# Reshaping a nanobody against a DUF4242 protein

The target, a DUF4242 domain-containing protein from Gammaproteobacteria incertae sedis: MYVAIRHEISDSNAFWEKASSFVIPPDIKLLYSFPNQDGAKGNCLWEAESVAAVKKFVEGNLGQFSINEYYEVNPNNSIGIQ

The starting nanobody: QVQLQESGGGLVQPGGSLRLSCAASGSTGGINSEGWYRQDPGKGRELVALIYFFGGKDYAGSVKGRFTISRDNAKNTVYLEMSSLKPEDTAVYYCNARLFGRGFTPEEFWGQGTQVTVSS

Folding the sequences together gives this model.
């Protein structure tokens, strides 16, 4: 399944420093990362078994630097994902 | 692969100034941050300054207010402007680049180092 995340980033230096160094467990896969120009916002797409698996990892590593909204993507009505 | 080439090191008197340059070449897509580390003989490398892809900057406390990091995107070059230099700034300075993490193999690249010596 696919999980989308909207990041509202309160500490851009810390967030992006951590994002450049974390080790992603094999049960989830980062497909896309779309930061905005000033690093205070980002959108990501993940492939995983559940929203909970992605949320656990992202909150554990980045949750102190951002407020994150998670939702399951509808792949049948999406364009550009397989 | 990213290649990093430093230049601008040398001998300078206390209170003097230097500008270090780090030119990046190769496959530079996905660089998250670039920066400068320095190393005394027999010690580990310590962070001096970082610049992130969005223009955010971090400095070591010992250099804040004296050193300025900047980037010229047209030249793929990062600069460290060093002013009010002190003998304790004497070290080999290394350029570093980090790519965005994408799974299990985060990538980091280092230059060869440039010597900065602050002595009367």
């Amino acid at each position: 399944m696919y999980v989308a995340i909207r990041h509202e980033i309160s500490d851009s230096n810390a967030f992006w420093e951590k994002a450049s160094s974390f080790v992603i467990p094999p049960d989830i896969k980062l497909l896309y990362s779309f930061p905005n120009q000033d690093g205070a916002k980002g959108n990501c797409l993940w492939e995983a078994e559940s929203v909970a698996a992605v949320k656990k990892f992202v909150e554990g590593n980045l949750g102190q630097f951002s407020i994150n909204e998670y939702y399951e993507v509808n792949p049948n009505n999406s364009i550009g994902i397989q | 692969q990213v290649q990093l080439q430093e230049s601008g090191g040398g001998l300078v008197q206390p209170g003097g100034s230097l500008r270090l340059s780090c030119a990046a070449s190769g496959s530079t897509g996905g660089i998250n941050s670039e920066g400068w580390y320095r190393q005394d003989p027999g010690k580990g490398r310590e962070l001096v300054a970082l610049i992130y892809f969005f223009g955010g900057k971090d400095y070591a406390g010992s250099v804040k207010g004296r050193f300025t990091i900047s980037r010229d995107n047209a030249k793929n070059t990062v600069y460290l402007e060093m002013s009010s230099l002190k003998p304790e700034d004497t070290a080999v300075y290394y350029c570093n680049a980090r790519l965005f993490g994408r799974g299990f193999t985060p990538e980091e690249f280092w230059g060869q180092g440039t010597q900065v010596t602050v002595s009367s």

The target's site runs along a helix bearing Ser12, Asn13, Trp16, Glu17 and Ser20, through a loop containing Phe22 and Ile24, across strand residues from Leu30 to Pro35, and into a loop with Asp38 and Gly39. Numbering is sequential along each chain, with no antibody scheme.

Every structure and binding outcome here is computed rather than measured. Each design modifies the reference, the best design so far, which is initially the starting nanobody.

## Arg98→Ser/Leu99→Ile/Gly101→Val

What do these CDR3 substitutions do? Predicted binding is reduced. Serine cannot replace Arg98's salt bridge to target Glu17, while Leu99 and Gly101 only graze the target. The lost charge is a plausible cause, but the variant has no reliable pose to check.

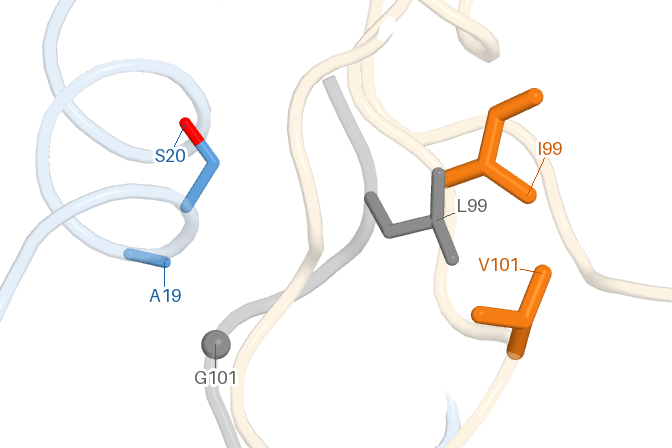
Gly101→Val and Leu99→Ile overlaid on the reference pose near target Ala19 and Ser20, with old side chains gray, new ones orange and target residues blue. Throughout, dashed lines are the polar contacts of just the one model drawn; some don't hold up in repeat predictions, and the text doesn't count them.

## Phe54→Leu/Pro106→Val

How does this aliphatic pair fare? It ranks worse. In CDR2, Phe54 lies against target Ser12, Asn13, Trp16, Asp38 and Gly39, whereas Pro106 just brushes Ser20. Leucine may cover that broad patch less well, though the new placement is uncertain.

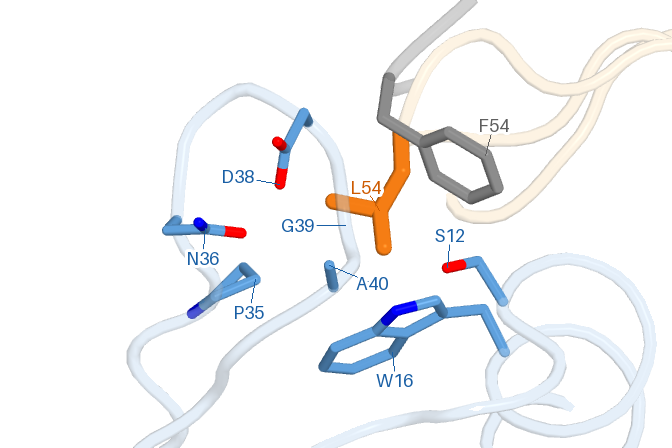
Phe54→Leu overlaid on the reference pose near target Ser12, Trp16 and Gly39.

## Phe53→Tyr/Phe54→Tyr/Asp58→Glu

And these conservative CDR2 substitutions? The design underperforms in silico, without a dependable pose. Phe53 rests on target Trp16 and Pro35, and Asp58 hydrogen-bonds to Asn13. Hydroxyls may crowd the rings' seats, or the longer acid may overshoot its partner.

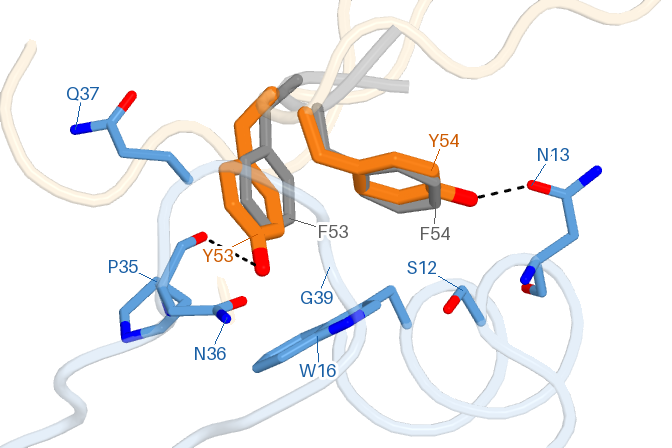
Phe54→Tyr and Phe53→Tyr beside target Asn13, Trp16 and Pro35.

## Tyr52→Leu/Phe53→Asn/Asp58→Thr

What happens with smaller CDR2 residues? Predicted binding is weaker. Tyr52's ring against target Asn13 and Glu17 disappears, along with Phe53's ring and Asp58's charge. The model cannot place this variant securely, and any of these losses could matter.

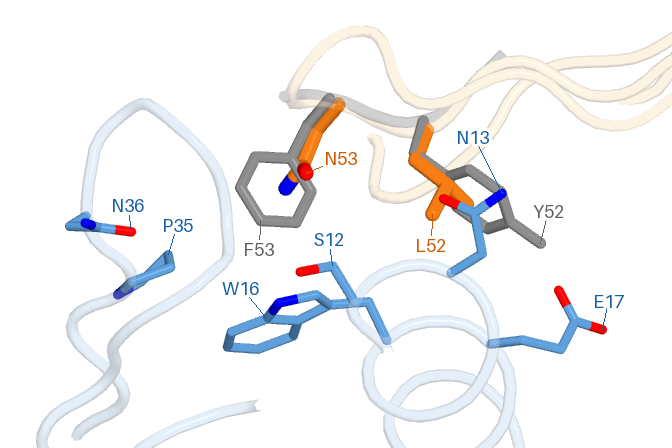
Tyr52→Leu and Phe53→Asn overlaid on the reference pose near target Asn13, Trp16 and Glu17.

## Phe54→Leu/Phe104→Ile

How do these non-aromatic replacements compare? They rank worse, and the docking is unresolved. Besides losing Phe54, the nanobody gives up the CDR3 ring that leans on target Ile24, Pro25 and Pro26. Both positions stay hydrophobic, so shape may be the issue.

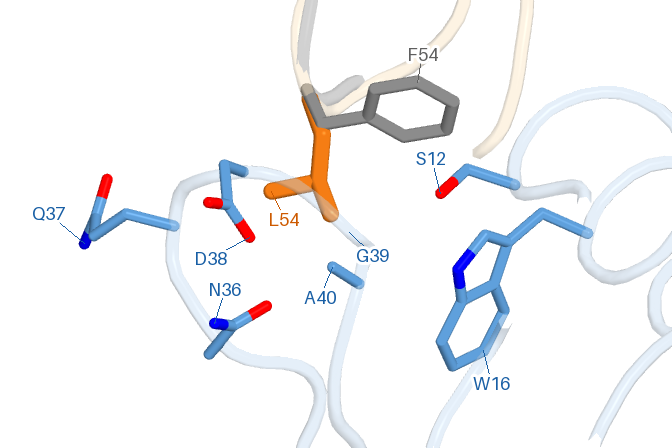
Phe54→Leu overlaid on the reference pose near target Trp16, Asp38 and Gly39.

## Tyr52→Val/Phe54→Ser

What about valine and serine in CDR2? The nanobody is predicted to bind more weakly. Both original rings meet target Asn13, and these short replacements probably leave the helix poorly covered, although no trustworthy pose emerges.

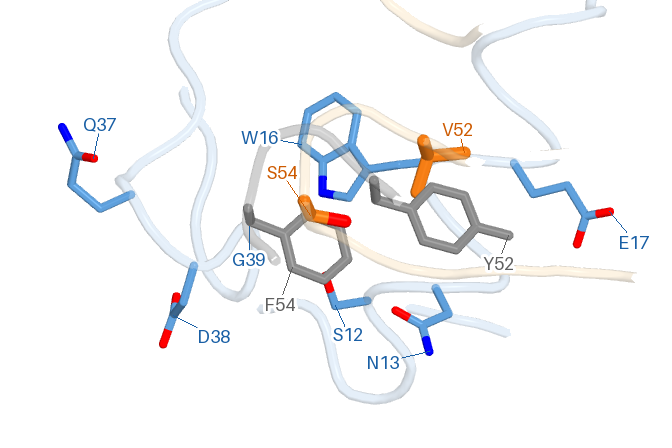
Phe54→Ser and Tyr52→Val beside target Asn13, Trp16 and Glu17.

## Lys57→Phe/Asp58→Glu/Arg98→Asn

How does reworking these charged positions go? The design underperforms in silico, with its position in doubt. Lys57 bonds to target Asn13 through its backbone, which phenylalanine could also do. Altering Asp58's bond to Asn13 or removing Arg98's salt bridge to Glu17 seems likelier to matter.

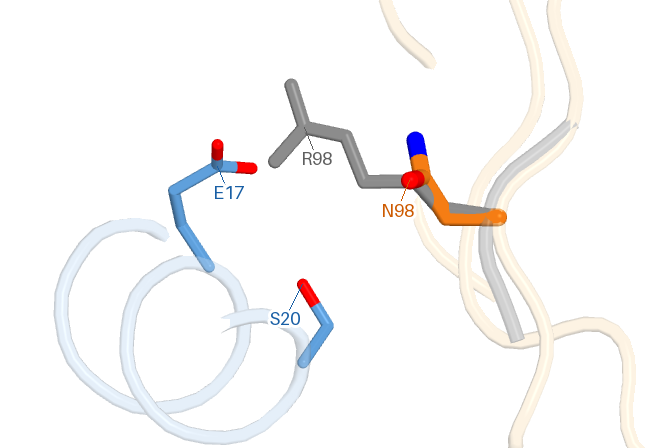
Arg98→Asn overlaid on the reference pose near target Glu17 and Ser20.

## Phe54→Tyr/Asp58→Glu

What does this pair do with Phe53 left alone? Predicted binding is again reduced, with no settled pose. Tyr53 is therefore not needed for a drop. The extra hydroxyl near target Gly39 and the longer acid near Asn13 both remain suspects.

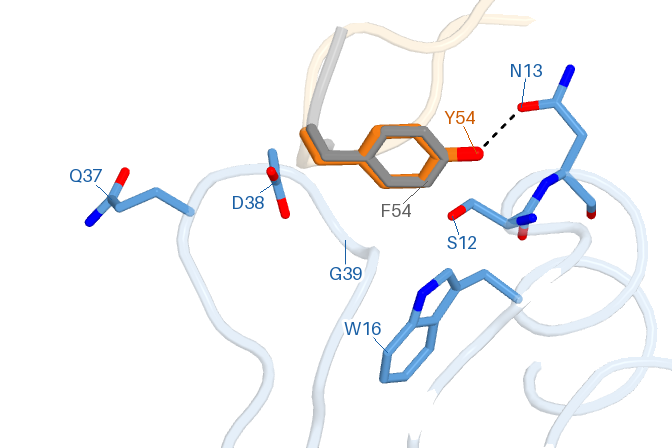
Phe54→Tyr among target Ser12, Trp16, Asp38 and Gly39.

## Tyr52→Leu/Lys57→Asn

And this CDR2 combination? It ranks worse and docks ambiguously. Since Lys57 bonds through its backbone, losing the ring against target Asn13 and Glu17 is the more natural explanation. The starting nanobody remains the reference.

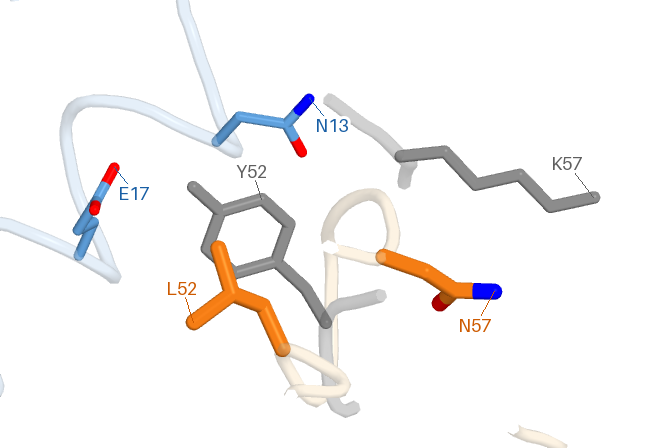
Tyr52→Leu and Lys57→Asn beside target Asn13 and Glu17.

## Tyr52→Phe/Phe104→Glu

What follows from dropping a hydroxyl and adding an acid? Predicted binding is improved, and this becomes the reference. Phe52 keeps target Asn13 and Glu17 and also reaches Trp16. Glu104 gives up the packing against Ile24, Pro25 and Pro26 and only skims Phe22. Better aromatic packing in CDR2 may explain the gain, but neither substitution is tested alone.

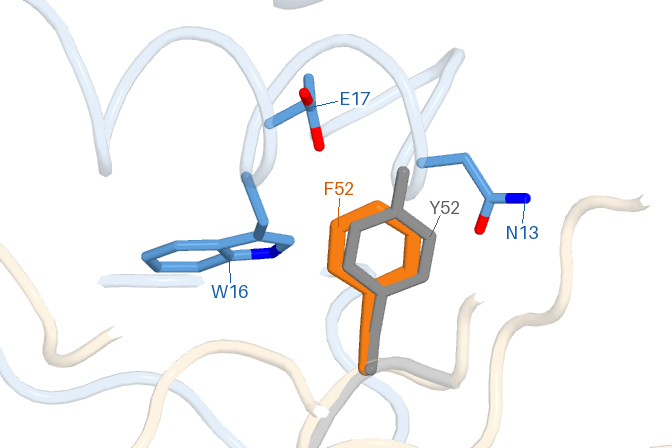
Tyr52→Phe beside target Asn13, Trp16 and Glu17.

## Asn32→Phe/Arg98→Glu

How do a CDR1 ring and a charge reversal fare? Predicted binding is much weaker, and no clear pose forms. Phenylalanine cannot reproduce Asn32's hydrogen bond to the backbone of target Trp16. Glu98 would also face Glu17 with a like charge, probably turning attraction into repulsion.

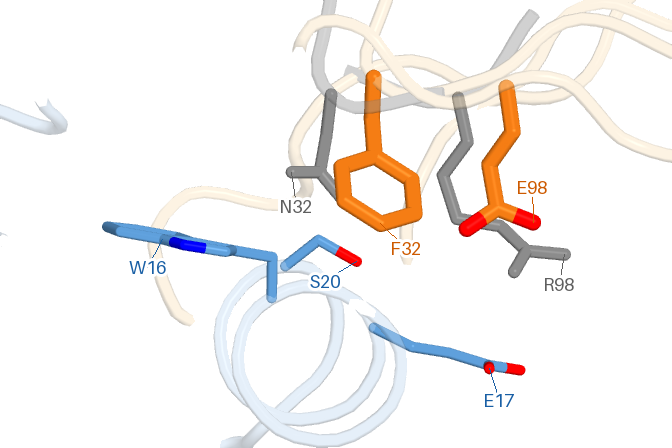
Asn32→Phe and Arg98→Glu beside target Trp16, Glu17 and Ser20.

## Lys57→Arg/Leu99→Tyr/Gly103→Asp

What about larger side chains at these positions? The design ranks far worse. Gly103 pairs backbone to backbone with target Ile24, and aspartate might disturb that close approach. Tyrosine also adds bulk near Ser20. With the pose undetermined, these remain guesses.

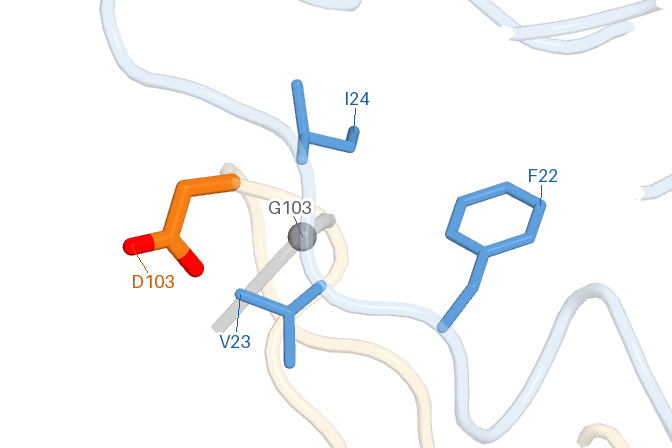
Gly103→Asp overlaid on the reference pose near target Phe22, Val23 and Ile24.

## Asn32→Ile/Thr105→Asn

What does this CDR1 and CDR3 pairing do? It strongly outperforms in silico and becomes the reference. Ile32 trades a hydrogen bond for packing against target Trp16, while keeping Ser20. Where Thr105 had no lasting contact, Asn105 bonds to the backbone of Ile24, and Gly103 lets go of it.

Phe53 also reaches target Gly39, and Arg102 gains packing against target Leu31 and a hydrogen bond to target Tyr32. A nonpolar fit on the helix and a resettled CDR3 may both contribute.

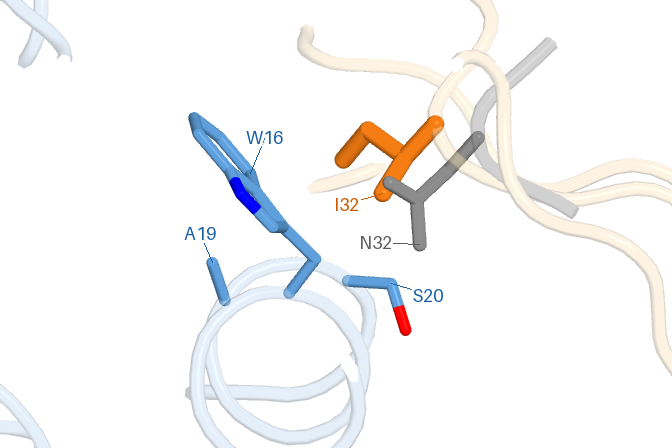
Asn32→Ile beside target Trp16, Ala19 and Ser20.

## Phe53→Leu/Asp58→Tyr

How does moving a ring within CDR2 turn out? The nanobody is predicted to bind far more weakly and has no convincing placement. Leucine may underfill Phe53's seat among target Trp16, Pro35 and Gly39, while bulky tyrosine replaces the acid that bonds to Asn13.

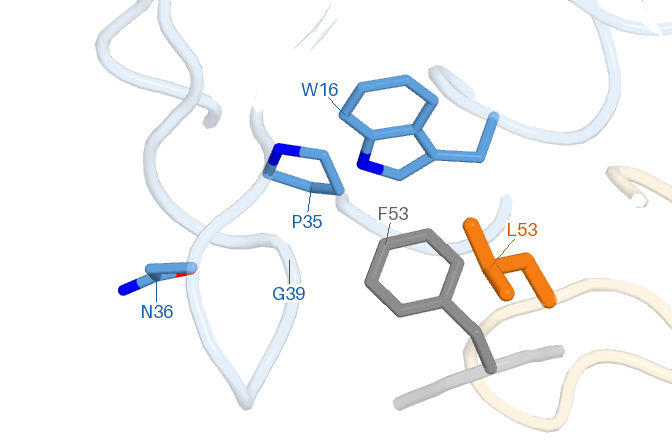
Phe53→Leu beside target Trp16, Pro35 and Gly39.

## Leu50→Ile/Gly103→Ser

And these modest substitutions? Predicted binding is reduced. Position 50 grazes target Glu17 either way. Gly103, by now paired with the backbone of target Leu30, gives way to a serine that bonds to Ile24's backbone instead. Asn105 loses that partner, and Arg102 loses target Leu31 and Tyr32, suggesting that serine rearranges CDR3 at a cost.

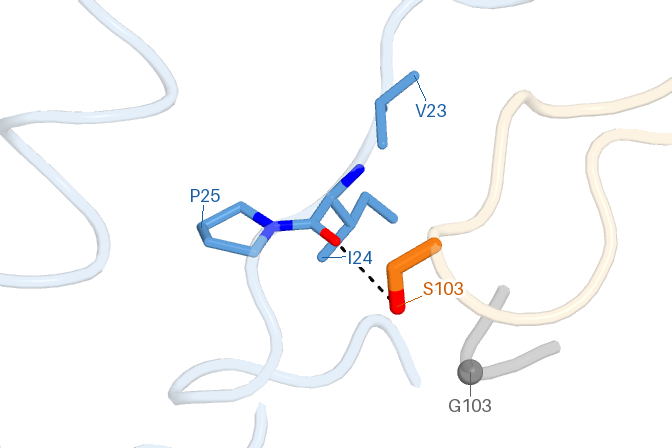
Gly103→Ser near target Val23, Ile24 and Pro25, with the old binder overlaid on the new pose.

## Glu34→Thr/Phe100→Leu/Gly101→Arg

What comes of this trio? It ranks better and becomes the reference. Phe100 touched target Trp16, Ala19, Leu30 and Ser33, but Leu100 keeps only Leu30. Position 34 stays out of steady contact, position 101 still just brushes Leu30, and Arg102 loses hydrogen bonds to target Leu31 and Tyr32. The contacts do not explain the gain.

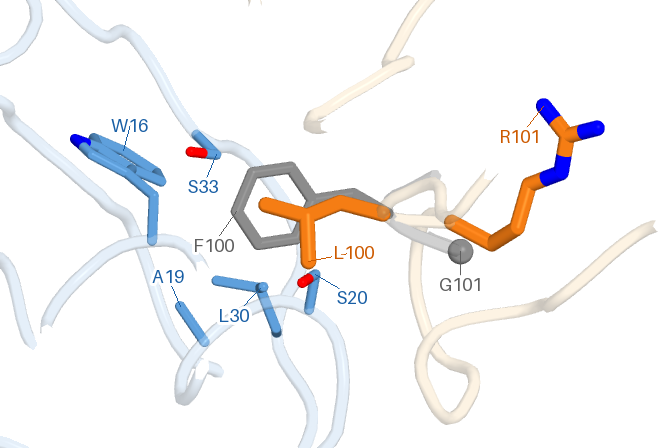
Phe100→Leu and Gly101→Arg near target Trp16, Leu30 and Ser33.

## Ile32→Phe/Leu100→Arg

How do larger residues do here? Predicted binding is sharply reduced. Phe32 meets target Trp16 and Ser20, as isoleucine does. Arg100 leaves Leu30, lies against Phe22 and bonds to the backbones of Ala19 and Phe22. Meanwhile Arg102 gains target Tyr32, Pro106 picks up Ser21, and both Pro106 and Arg98 lose Ser20. The new bonds may not repay burying a charge and loosening the fit at Ser20.

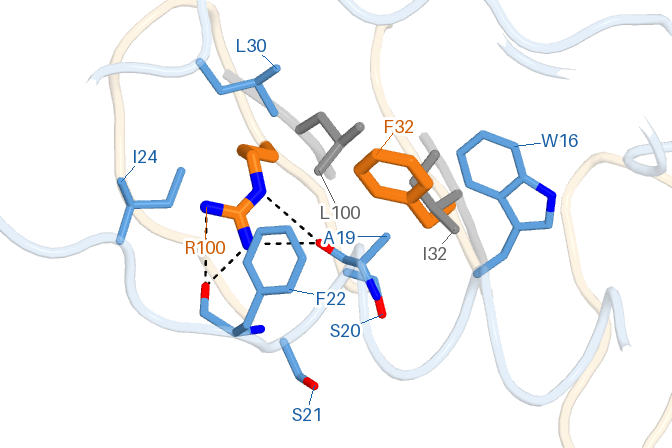
Leu100→Arg and Ile32→Phe near target Trp16, Ala19, Phe22 and Leu30.

## Phe54→Val/Pro106→Leu

What about valine in CDR2 with leucine in CDR3? The design underperforms badly in silico, leaving its pose unclear. Valine is probably too short to span Phe54's patch from target Ser12 to Gly39. Pro106 now sits against Ser20 and Phe22, so losing its rigid ring could hurt too.

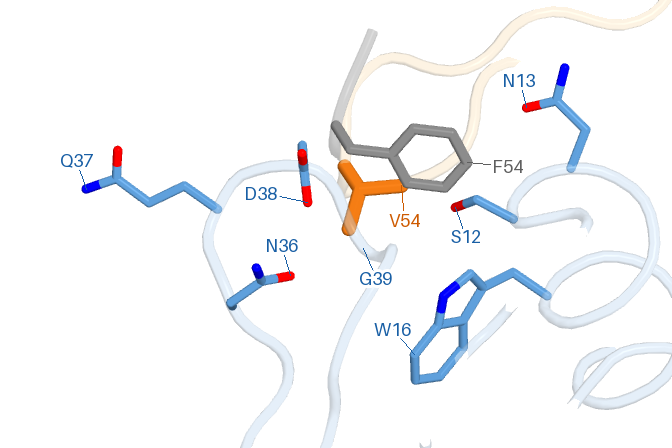
Phe54→Val among target Ser12, Trp16 and Gly39.

## Phe53→Val/Leu100→Phe/Arg101→His

How does this set fare? It ranks far worse and cannot be placed reliably. Earlier references tolerate Phe100, and Arg101 is only marginally in touch with target Leu30. Suspicion therefore falls mainly on removing Phe53's ring from Trp16, Pro35 and Gly39.

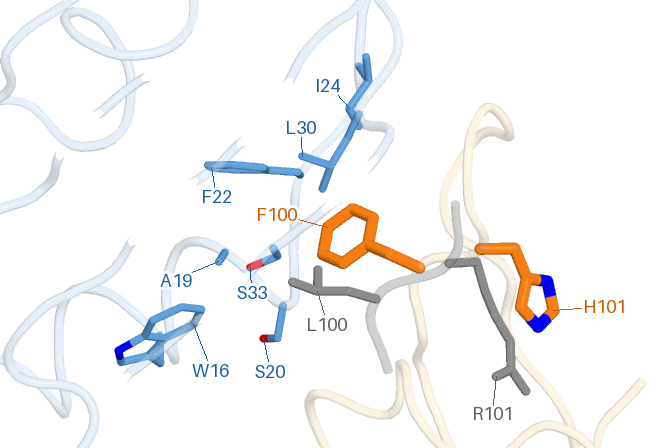
Leu100→Phe and Arg101→His near target Trp16, Ser20 and Leu30.

## What this target wants

The best design carries Asn32→Ile/Glu34→Thr/Tyr52→Phe/Phe100→Leu/Gly101→Arg/Phe104→Glu/Thr105→Asn. It ranks far better than the start, and its modelled interface is confident.

Its sequence: QVQLQESGGGLVQPGGSLRLSCAASGSTGGIISTGWYRQDPGKGRELVALIFFFGGKDYAGSVKGRFTISRDNAKNTVYLEMSSLKPEDTAVYYCNARLLRRGENPEEFWGQGTQVTVSS

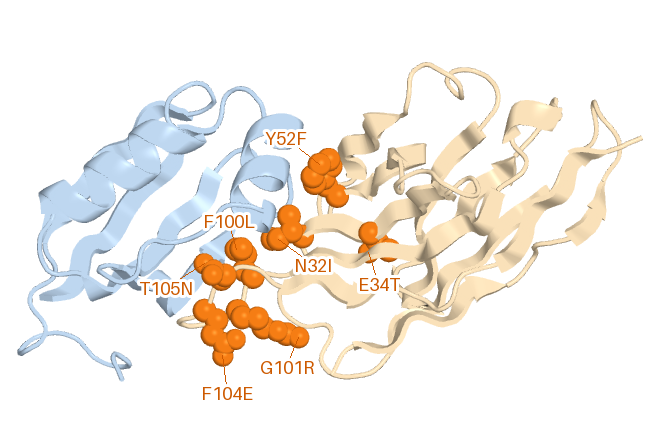
The final complex, with the target pale blue, the binder pale orange and side chains that differ from the start as orange spheres.

The predictions favor a nonpolar cluster around target Trp16, built from the nanobody's Ile32, Phe52, Phe53 and Phe54. Lys57's backbone adds a hydrogen bond to target Asn13.

In CDR3, they favor Leu100 against target Leu30, Arg102 against Leu31, and Arg98 and Pro106 against Ser20. Arg98's early salt bridge is absent from the final interface. Gly103 and the amide of Asn105 suit the exposed target backbone at Leu30 and Ile24, respectively.

Designs rank worse when they replace Phe53 or Phe54, even with tyrosine, make position 52 aliphatic, or put phenylalanine at 32 or arginine at 100. The same goes for replacing Asp58, Arg98, Gly103 or Pro106. Because every substitution arrives with others, these are patterns to avoid rather than isolated effects.